# Reading the interface between an antibody Fv and Arabidopsis OSB2

The target is the SSB (single-stranded DNA-binding) domain of chloroplastic OSB2 from Arabidopsis thaliana. The site considered here consists mostly of β-strands, with a few loop residues, and mixes aromatic, aliphatic, polar and charged side chains.

Target sequence: VANWVNLIGFVDQPVQFEASSDGKFWAGTVISQRSASDSSGFWIPIIFEGDLAKTAARYVSKDDQIHVSGKLFIDSPPPNMTYAQANVQVLVQNLNFIQ

Starting Fv: VH: EVQLVESGGGLVQPGGSLRLSCAASGFDFSRNAMNWVRQAPGKGLEWVGEIRPKALGDTTHYAESVKGRFTISRDDSKNSLYLQMNSLKTEDTAVYYCARLYSDFFRGRPRQRFLDPWGQGTTVTVSS VL: DIVMTQTPLSLSVTPGQPASISCKSSQSLLNIFGQLLLNWVLQKPGQSPQRLIYEASNRASGVPDRFSGSGSGTDFTLKISRVEAEDVGVYYCMQSYDGKTFGQGTKLEIK

This is the structural model for those sequences.
Amino acid sequence: VANWVNLIGFVDQPVQFEASSDGKFWAGTVISQRSASDSSGFWIPIIFEGDLAKTAARYVSKDDQIHVSGKLFIDSPPPNMTYAQANVQVLVQNLNFIQ
Amino acid sequence: EVQLVESGGGLVQPGGSLRLSCAASGFDFSRNAMNWVRQAPGKGLEWVGEIRPKALGDTTHYAESVKGRFTISRDDSKNSLYLQMNSLKTEDTAVYYCARLYSDFFRGRPRQRFLDPWGQGTTVTVSS
Amino acid sequence: DIVMTQTPLSLSVTPGQPASISCKSSQSLLNIFGQLLLNWVLQKPGQSPQRLIYEASNRASGVPDRFSGSGSGTDFTLKISRVEAEDVGVYYCMQSYDGKTFGQGTKLEIK
């Protein structure tokens, strides 16, 4: 299986946390590589499921530096949405905090 | 088979109070966010508020027009949603619907998020 | 509060002809995951509201193919390719990005 990414970045937004009607948990935020000098960093949405979603919602705060590993997902955007906004997300399988 | 039935509507004077109920069946009520939406005679739909499931703290959110006067609560053991309406105004005259926020996940993200089902509504009339 | 503005507020259509309804939001409804948090709801005469479209463009189960939704950020459109008598009712857009807000509604009638 050749779909794995490892990223270290800063949490740029408070974690959103939701429950589905069938009782699954979801959480999401954005991580970025910050550069103070030229703003040339990246940002990417990351998604947590299940127990990891609860952990993320409880312990991940804006401005934390975290390591995530997981699968890269790229969905086709709806006809009315740009591919840059919907193209890339990470489904997180492992989360670590970096002090 | 998924069903919501509102009750408790009636005639009340301005300044009065009334409690609406919504009975749920055919789904796991405790895992779902629930909403109240109202419709004044001849007017459009207006969201009243939402209560989240217990796993998300039973937190509530209200439209500004009702904040401080209306309270949403739930009793998961009875599969029931409630709307306590205090300090009622003539502007609160409406048909009140309860609705479930349905959501599911696909590939680790929410896919569907919409109000379904809706109940048949119960009528509240606020007049002298 | 996010304001939702629908146009037109009323629409009279000959059966078999297309219809188009616009909905505009006062701020973007695109979340950080690329989802447009815009729904369409139909209320047929004498009935409770019912789901139609979710995430701007996805038909709910049981909704005929003649219904389609599109949009980006703040501008959304519902189209009916060939209007039928059963399509009569009031169509509402609803944002679910922050709380929930309905548009004013568009009444669809048959000529």
């Amino acid at each position: 299986v050749a779909n794995w990414v490892n990223l270290i970045g800063f949490v740029d937004q408070p974690v959103q946390f939701e429950a589905s009607s069938d009782g699954k948990f979801w959480a999401g935020t954005v991580i970025s590589q910050r550069s103070a000098s030229d703003s040339s960093g990246f940002w990417i949405p990351i998604i947590f499921e299940g127990d990891l979603a609860k952990t993320a919602a409880r312990y991940v705060s804006k401005d934390d530096q975290i390591h995530v590993s997981g699968k890269l997902f790229i969905d086709s955007p709806p006809p009315n949405m740009t591919y840059a906004q919907a193209n890339v997300q990470v489904l997180v399988q492992n989360l670590n905090f970096i002090q | 088979e998924v069903q919501l039935v509102e009750s408790g509507g009636g005639l009340v004077q301005p300044g009065g109070s009334l409690r609406l109920s919504c009975a749920a069946s055919g789904f796991d009520f405790s895992r779902n966010a629930m909403n109240w939406v109202r419709q004044a005679p001849g007017k459009g739909l207006e969201w009243v508020g939402e209560i989240r499931p217990k796993a998300l703290g039973d937190t509530t959110h209200y439209a500004e027009s009702v904040k401080g006067r209306f309270t949403i609560s739930r009793d998961d053991s009875k599969n029931s949603l409630y709307l306590q309406m205090n300090s009622l105004k003539t502007e609160d005259t409406a048909v009140y619907y309860c609705a479930r926020l349905y959501s599911d996940f696909f590939r680790g993200r929410p896919r569907q998020r919409f109000l379904d089902p809706w109940g048949q509504g119960t009528t509240v009339t606020v007049s002298s | 509060d996010i304001v939702m503005t629908q146009t037109p507020l009323s629409l009279s259509v000959t059966p078999g002809q297309p219809a188009s309804i616009s909905c505009k939001s006062s701020q973007s409804l695109l979340n950080i995951f690329g989802q447009l948090l815009l729904n369409w709801v139909l209320q047929k005469p004498g009935q409770s509201p019912q789901r139609l479209i979710y995430e701007a463009s996805n038909r709910a189960s049981g909704v005929p193919d003649r219904f389609s939704g599109s949009g980006s950020g703040t501008d959304f459109t519902l189209k009916i390719s060939r209007v039928e008598a059963e399509d009569v009712g009031v169509y509402y857009c609803m944002q679910s990005y922050d709380g929930k807000t309905f548009g004013q509604g568009t009444k669809l009638e048959i000529k």

Binder residues carry the prefix HC (heavy chain) or LC (light chain), and unprefixed residues belong to the target. Numbering is sequential along each chain and follows no antibody scheme. All structures and outcomes are computed, and none has been confirmed by experiment.

## 1. HC Arg52Tyr and LC Ile32Met

HC Arg52Tyr trades a positive charge in CDR-H2 for an aromatic ring, and LC Ile32Met makes a CDR-L1 side chain more flexible. The starting design has no reliable pose, so its contacts are unknown. The substitutions reduce predicted affinity and are dropped. This variant cannot be placed with confidence either.

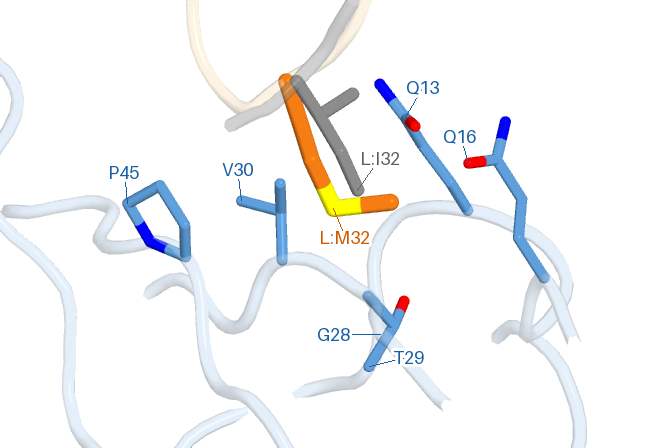
LC Ile32Met near Gln13, Gly28 and Val30, with the old side chain gray, the new one orange and target residues blue. Throughout, dashed lines are the polar contacts of just the one model drawn; the text goes by what most predictions agree on, which may be fewer bonds.

## 2. LC Ile32Gln and LC Phe33Thr

These swaps make two hydrophobic CDR-L1 neighbours polar. When they are applied, contact with the target is expected to weaken. The loop may need nonpolar surface, though no dependable pose supports that inference.

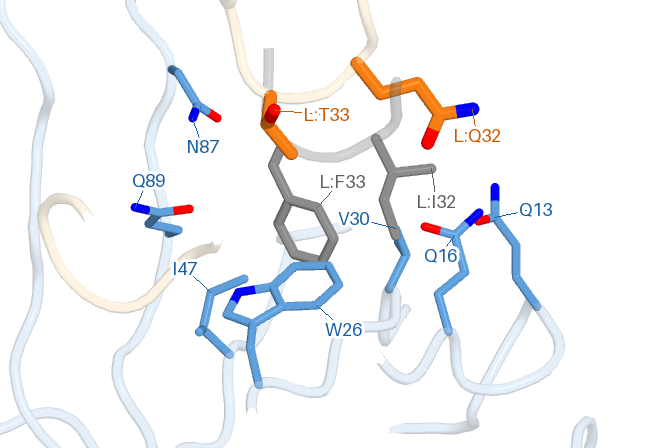
LC Ile32Gln and LC Phe33Thr with Gln13, Trp26, Val30 and Ile47.

## 3. LC Ile32Val and LC Phe33Met

Here both positions stay hydrophobic, but one shrinks and the other loses its ring. With these swaps, the modelled complex seems more loosely bound. Its geometry is uncertain, but shape may matter as well as hydrophobicity.

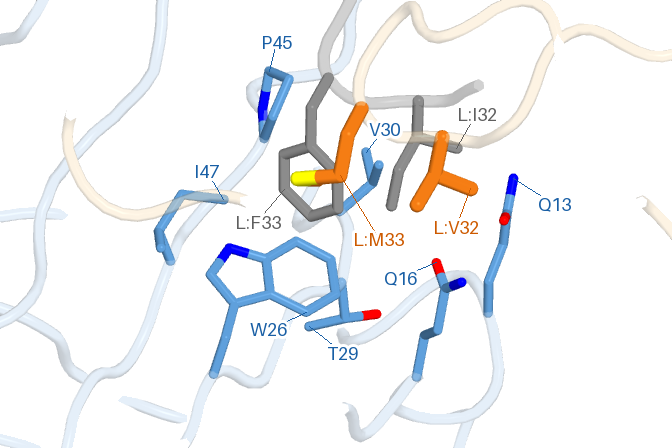
LC Ile32Val and LC Phe33Met beside Trp26, Val30, Pro45 and Ile47.

## 4. HC Ser103Glu and HC Pro110Trp

In CDR-H3, HC Ser103Glu adds a negative charge and HC Pro110Trp exchanges a backbone constraint for bulk. This binder is predicted to underperform the starting design. Its placement is unresolved, and neither swap can be blamed alone.

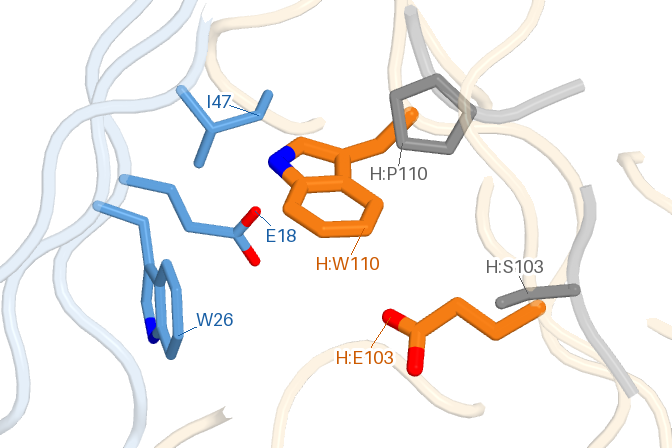
HC Ser103Glu and HC Pro110Trp near Glu18, Trp26 and Ile47, with the old binder laid onto the new pose.

## 5. HC Ser103Lys and HC Arg107Gly

This pair adds a positive charge at one CDR-H3 position and removes one at another. The substitutions lower computed affinity, again without a trustworthy pose. Both charges have now fared poorly at HC position 103, perhaps for lack of room, though neither is tested alone.

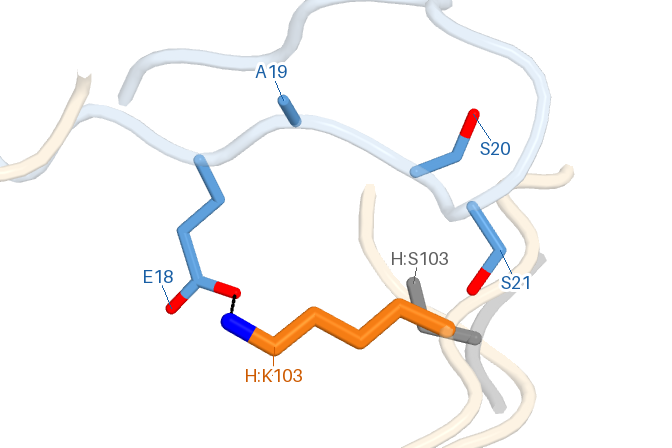
HC Ser103Lys alongside Glu18, Ala19, Ser20 and Ser21.

## 6. HC Tyr102Leu and HC Arg107Gly

The same glycine swap now accompanies the loss of an aromatic ring in CDR-H3. When both are applied, binding is predicted to weaken. No settled structure explains why, and the starting design remains the best so far.

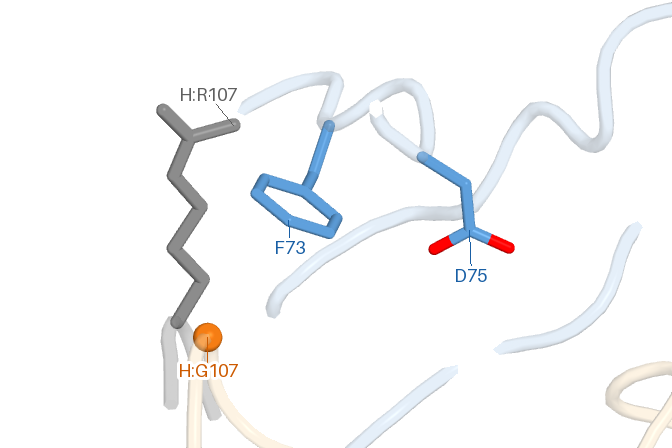
HC Arg107Gly with Phe73 and Asp75.

## 7. HC Arg31Leu and LC Phe33Ile

Aliphatic side chains replace a charge in CDR-H1 and a ring in CDR-L1, neither of which has known contacts. With these swaps, the modelled complex seems more tightly bound, and both are carried forward.

There is now a pose to read. HC Leu31 rests against Asp22 and Gly23, while LC Ile33 packs against Trp26 and makes a backbone hydrogen bond to Asn87. Nonpolar packing at either position could account for the gain.

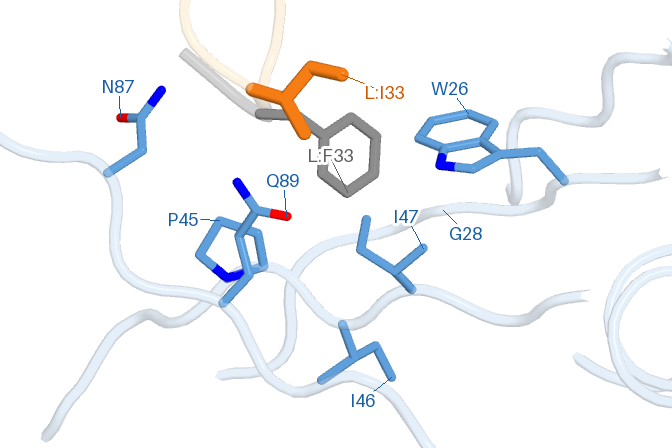
LC Phe33Ile among Trp26, Ile47, Asn87 and Gln89.

## 8. HC Arg107Gln

This swap neutralizes HC Arg107, which only grazes Glu49. The variant is predicted to outbind the best design so far and replaces it. HC Gln107 has no lasting target contact, so the gain belongs to this swap but direct contacts do not explain it.

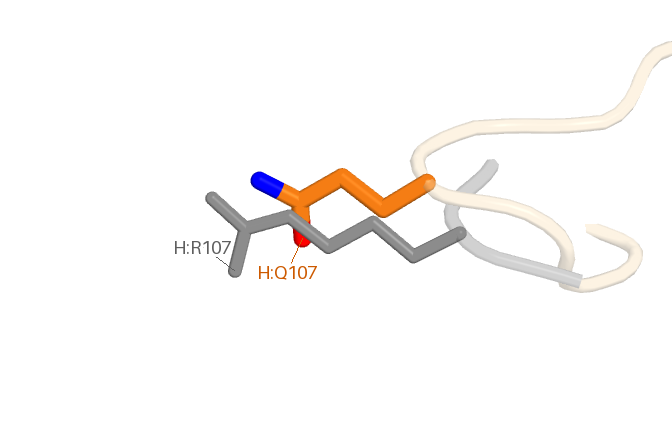
HC Arg107Gln, with no target residue close enough to draw.

## 9. HC Leu31Lys and HC Arg111Pro

Lysine replaces HC Leu31, which touches Asp22 and Gly23, and proline replaces HC Arg111, which has no steady partner. The substitutions reduce predicted affinity and are set aside.

HC Lys31 keeps only Gly23, and HC Pro111 meets Glu18 and Trp26. The pose shifts: Glu18 gains a salt bridge with HC Arg52 but loses HC Phe105 and HC Pro110. The rearrangement may cost more than the new contacts return.

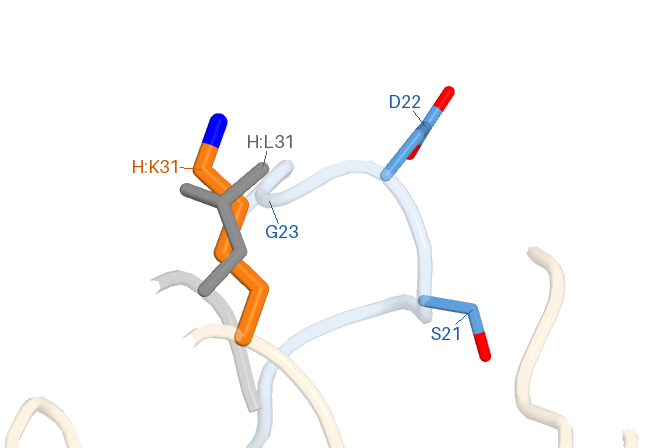
HC Leu31Lys beside Ser21, Asp22 and Gly23.

## 10. HC Leu31Lys and LC Ile33Phe

The same lysine swap comes with a return to phenylalanine at LC Ile33, which in the best design so far touches Trp26, Ile47 and Gln89. When both are applied, contact is expected to weaken slightly, so neither is kept.

LC Phe33 spreads over Trp26, Gly28, Pro45 and Ile47. However, HC Lys31 lacks the Asp22 contact, and HC Phe105 leaves Glu18, Ala19 and Phe25, possibly offsetting the broader packing.

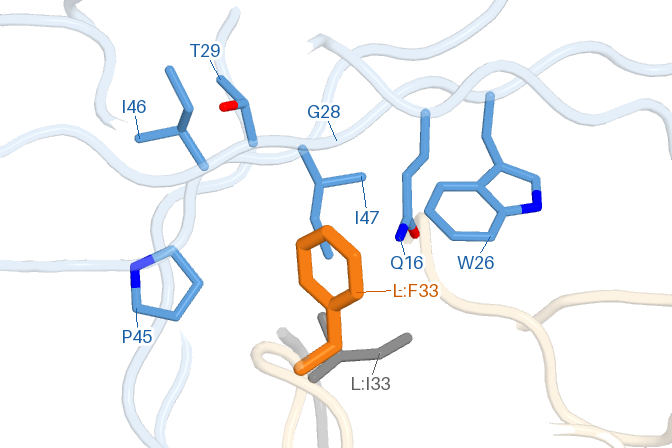
LC Ile33Phe with Trp26, Gly28, Pro45 and Ile47.

## 11. HC Arg109Gln and HC Arg113Asn

Two CDR-H3 arginines become neutral amides. HC Arg109 lies against Phe73 and forms a salt bridge with Asp75, while HC Arg113 touches Glu18. With these swaps, the computed complex seems more loosely bound.

HC Gln109 hydrogen-bonds to Gln89 instead, and HC Asn113 finds no steady partner. Losing positive charge beside two target acids is a plausible cause.

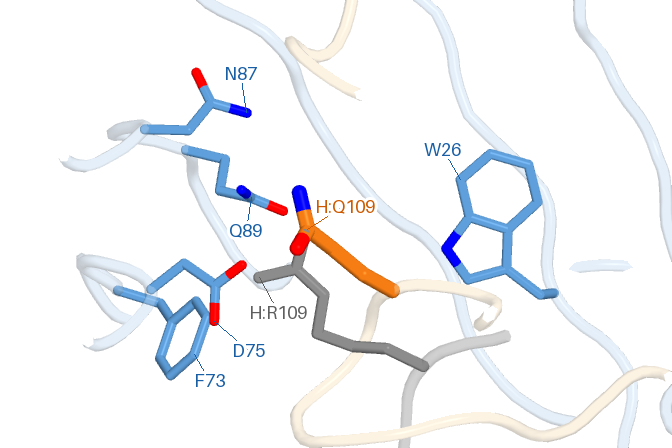
HC Arg109Gln near Phe73, Asp75 and Gln89.

## 12. HC Tyr102Leu and HC Pro110Val

Branched aliphatic residues replace HC Tyr102, which touches Ser21, and HC Pro110, which touches Glu18 and Trp26. This binder is predicted to fall far short of the best design so far and can no longer be placed reliably. Either ring may help hold CDR-H3 in shape.

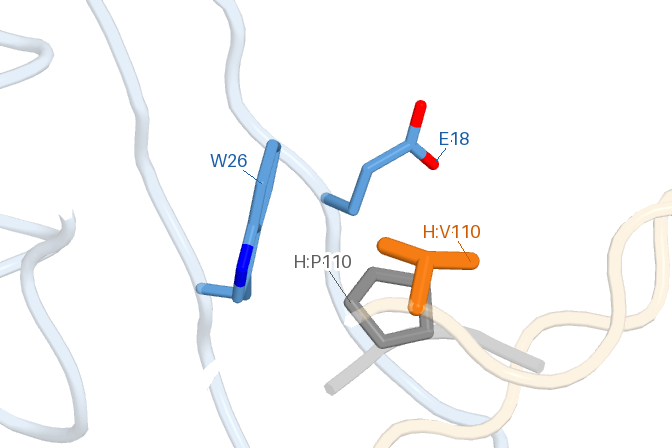
HC Pro110Val with Glu18 and Trp26.

## 13. HC Leu31Lys and HC Gln107Gly

Lysine again replaces HC Leu31 beside Asp22 and Gly23, while HC Gln107, which has no stable contact, loses its side chain. The substitutions slightly enhance predicted affinity, and both are kept.

HC Lys31 touches Gly23, and HC Gly107 brushes Glu49. Elsewhere, HC Gly108 gains a backbone hydrogen bond to Trp26, and HC Leu56 reaches Glu18 and Ala19. Glycine may let the loop settle, but it is not tested alone and also appears in the losing variants 5 and 6.

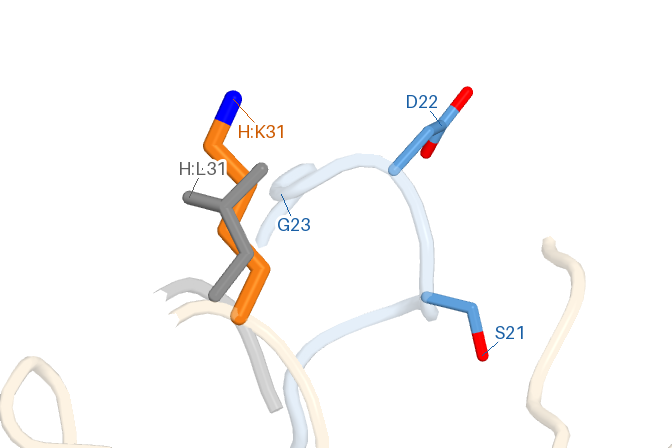
HC Leu31Lys next to Ser21, Asp22 and Gly23.

## 14. HC Arg109Met and HC Pro110Ile

These swaps remove the charge that HC Arg109 pairs with Asp75 and the ring that HC Pro110 sets against Trp26. When they are applied, binding is expected to weaken greatly.

HC Met109 packs against Ile47, Phe73 and Gln89, and HC Ile110 sits by Asp75. That acid thus trades a countercharge for a hydrophobic neighbour, which probably hurts, as may the loss of proline's rigidity.

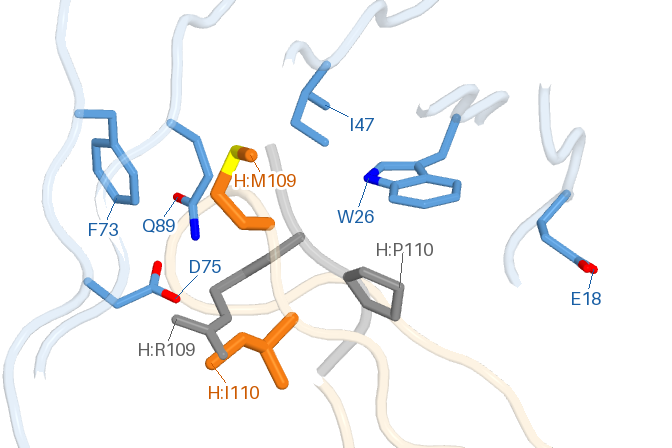
HC Arg109Met and HC Pro110Ile among Trp26, Ile47, Phe73 and Asp75.

## 15. HC Phe105Val and LC Gly34Gln

Valine replaces HC Phe105, which spans Glu18 to Ser20 and Lys24 to Trp26. Glutamine replaces LC Gly34, which just reaches Asn87. With these swaps, the modelled complex seems far more loosely bound.

HC Val105 only skims Ser20, Trp26 and Glu49, while LC Gln34 hydrogen-bonds to Asn87. The new bond probably cannot repay the loss of broad aromatic packing, though the glutamine may carry its own cost.

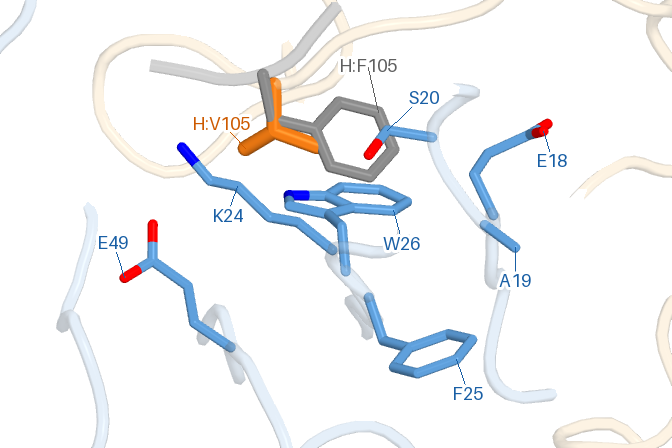
HC Phe105Val with Ser20, Lys24, Phe25, Trp26 and Glu49.

## 16. HC Lys31Ser and LC Ile32Pro

Serine replaces HC Lys31 at Gly23, and proline replaces LC Ile32, which lies along Gly28, Thr29 and Val30. This binder is predicted to underperform the best design so far by a wide margin, and its pose becomes uncertain. Proline restricts the backbone and removes an amide hydrogen, so it may distort CDR-L1, although the serine could contribute.

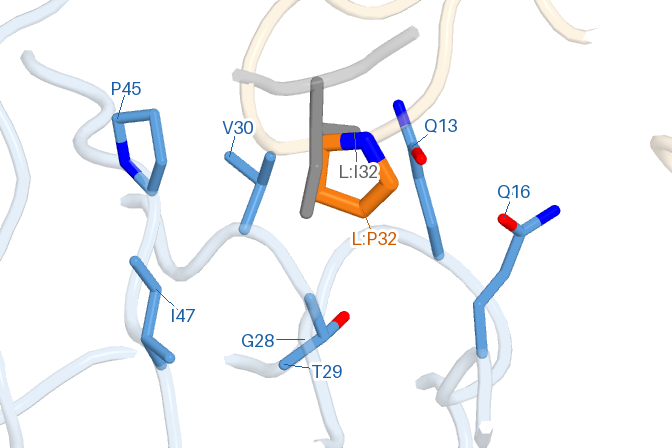
LC Ile32Pro beside Gly28, Thr29 and Val30.

## 17. HC Lys31Asp and HC Leu115Phe

The first swap reverses the charge touching Gly23, and the second enlarges a CDR-H3 residue with no regular target contact. The substitutions reduce computed affinity.

HC Asp31 still touches Gly23 and HC Phe115 stays unengaged, but HC Leu56 loses Glu18, Ala19 and Phe25. Repulsion from nearby Asp22 or an indirect change in loop packing could be responsible.

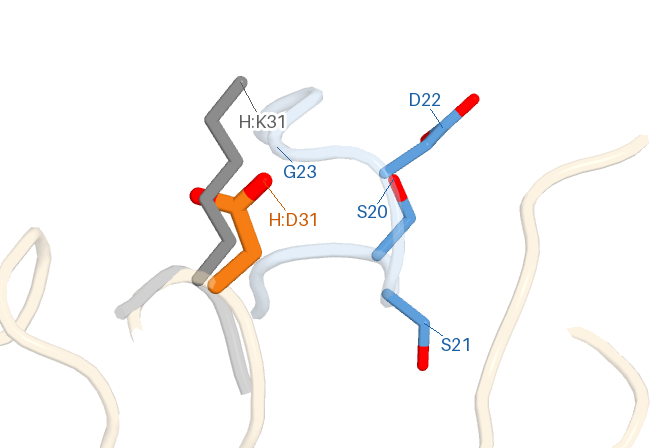
HC Lys31Asp near Ser21, Asp22 and Gly23.

## 18. HC Arg111Pro and LC Ile33Phe

Proline replaces the unengaged HC Arg111, and phenylalanine replaces LC Ile33, which touches Trp26, Ile47 and Gln89. When both are applied, contact is predicted to strengthen, and both are carried forward.

HC Pro111 packs against Glu18 and Trp26. LC Phe33 covers Trp26, Gly28, Pro45 and Ile47, with a backbone hydrogen bond to Gln89. Salt bridges form from HC Arg52 to Glu18 and from HC Asp104 to Lys24, although HC Phe105 leaves Glu18 and Ala19. These swaps appear separately in the losing variants 9 and 10, so their value may depend on enclosing Trp26 together, or on HC Gly107.

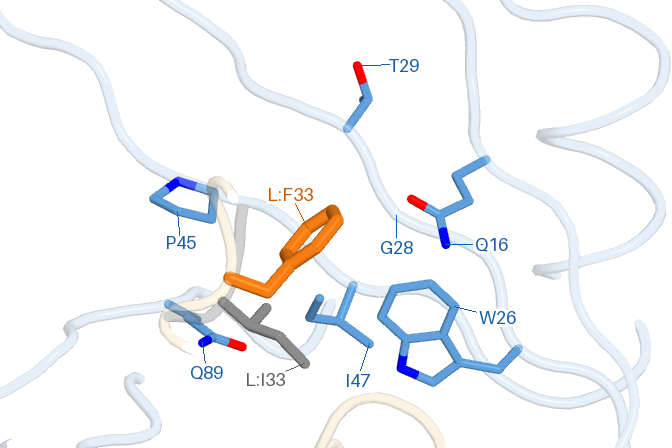
LC Ile33Phe among Trp26, Gly28, Pro45, Ile47 and Gln89.

## 19. HC Leu56Ala and HC Arg109Trp

Alanine replaces HC Leu56, which covers Phe17, Glu18 and Ala19. Tryptophan replaces HC Arg109, which pairs with Asp75, touches Phe73 and makes a backbone hydrogen bond to Trp26. With these swaps, the modelled complex seems far more loosely bound, and they are discarded. No reliable pose remains, but lost packing and a lost salt bridge are both plausible causes.

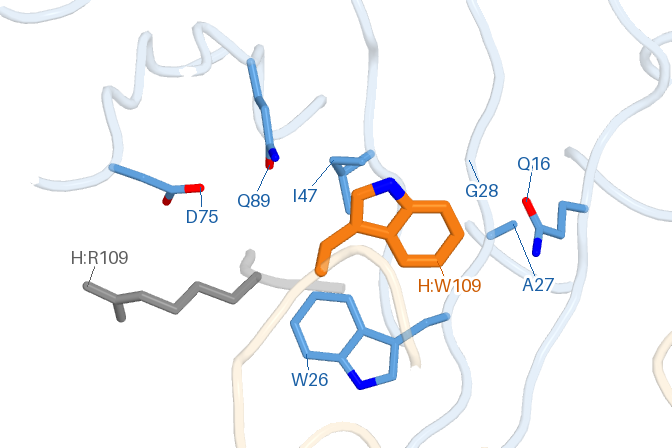
HC Arg109Trp with Trp26, Ile47, Asp75 and Gln89.

## What the target wants from a binder

Variant 18 is the best overall. It differs from the start by HC Arg31Lys, HC Arg107Gly and HC Arg111Pro and is predicted to bind far better, with moderate confidence in its modelled interface.

Final Fv: VH: EVQLVESGGGLVQPGGSLRLSCAASGFDFSKNAMNWVRQAPGKGLEWVGEIRPKALGDTTHYAESVKGRFTISRDDSKNSLYLQMNSLKTEDTAVYYCARLYSDFFGGRPPQRFLDPWGQGTTVTVSS VL: DIVMTQTPLSLSVTPGQPASISCKSSQSLLNIFGQLLLNWVLQKPGQSPQRLIYEASNRASGVPDRFSGSGSGTDFTLKISRVEAEDVGVYYCMQSYDGKTFGQGTKLEIK

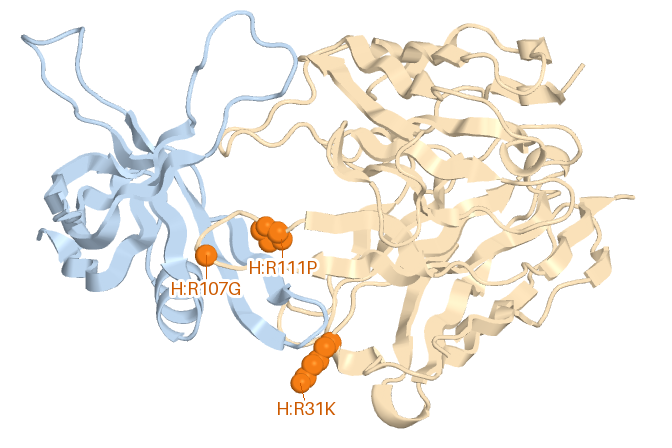
The whole final complex, with the target pale blue, the binder pale orange and side chains that differ from the start as orange spheres.

The predictions favor rings around Trp26: aromatic HC Phe105 and LC Phe33, together with HC Pro110 and HC Pro111. Branched hydrophobic side chains extend the interface, with HC Leu56 over Phe17 to Ala19 and LC Ile32 against Gln13 and Val30.

They also favor positive charge facing Asp75 and Glu18, supplied by HC Arg109 for the first and by HC Arg52 and HC Arg113 for the second. Around Ser21, small polar HC Asn32 and HC Ser103 provide hydrogen bonds while HC Tyr102 adds packing. Lysine or leucine suits HC position 31 beside Gly23, and the better designs carry glutamine or glycine at HC position 107.

The models argue against removing the charge of HC Arg109, shrinking HC Phe105 or HC Leu56, replacing HC Tyr102, HC Pro110 or LC Ile32, and placing a charge at HC position 103 or an acid at HC position 31. Most of this evidence comes from paired swaps, so each preference may depend on the residues around it.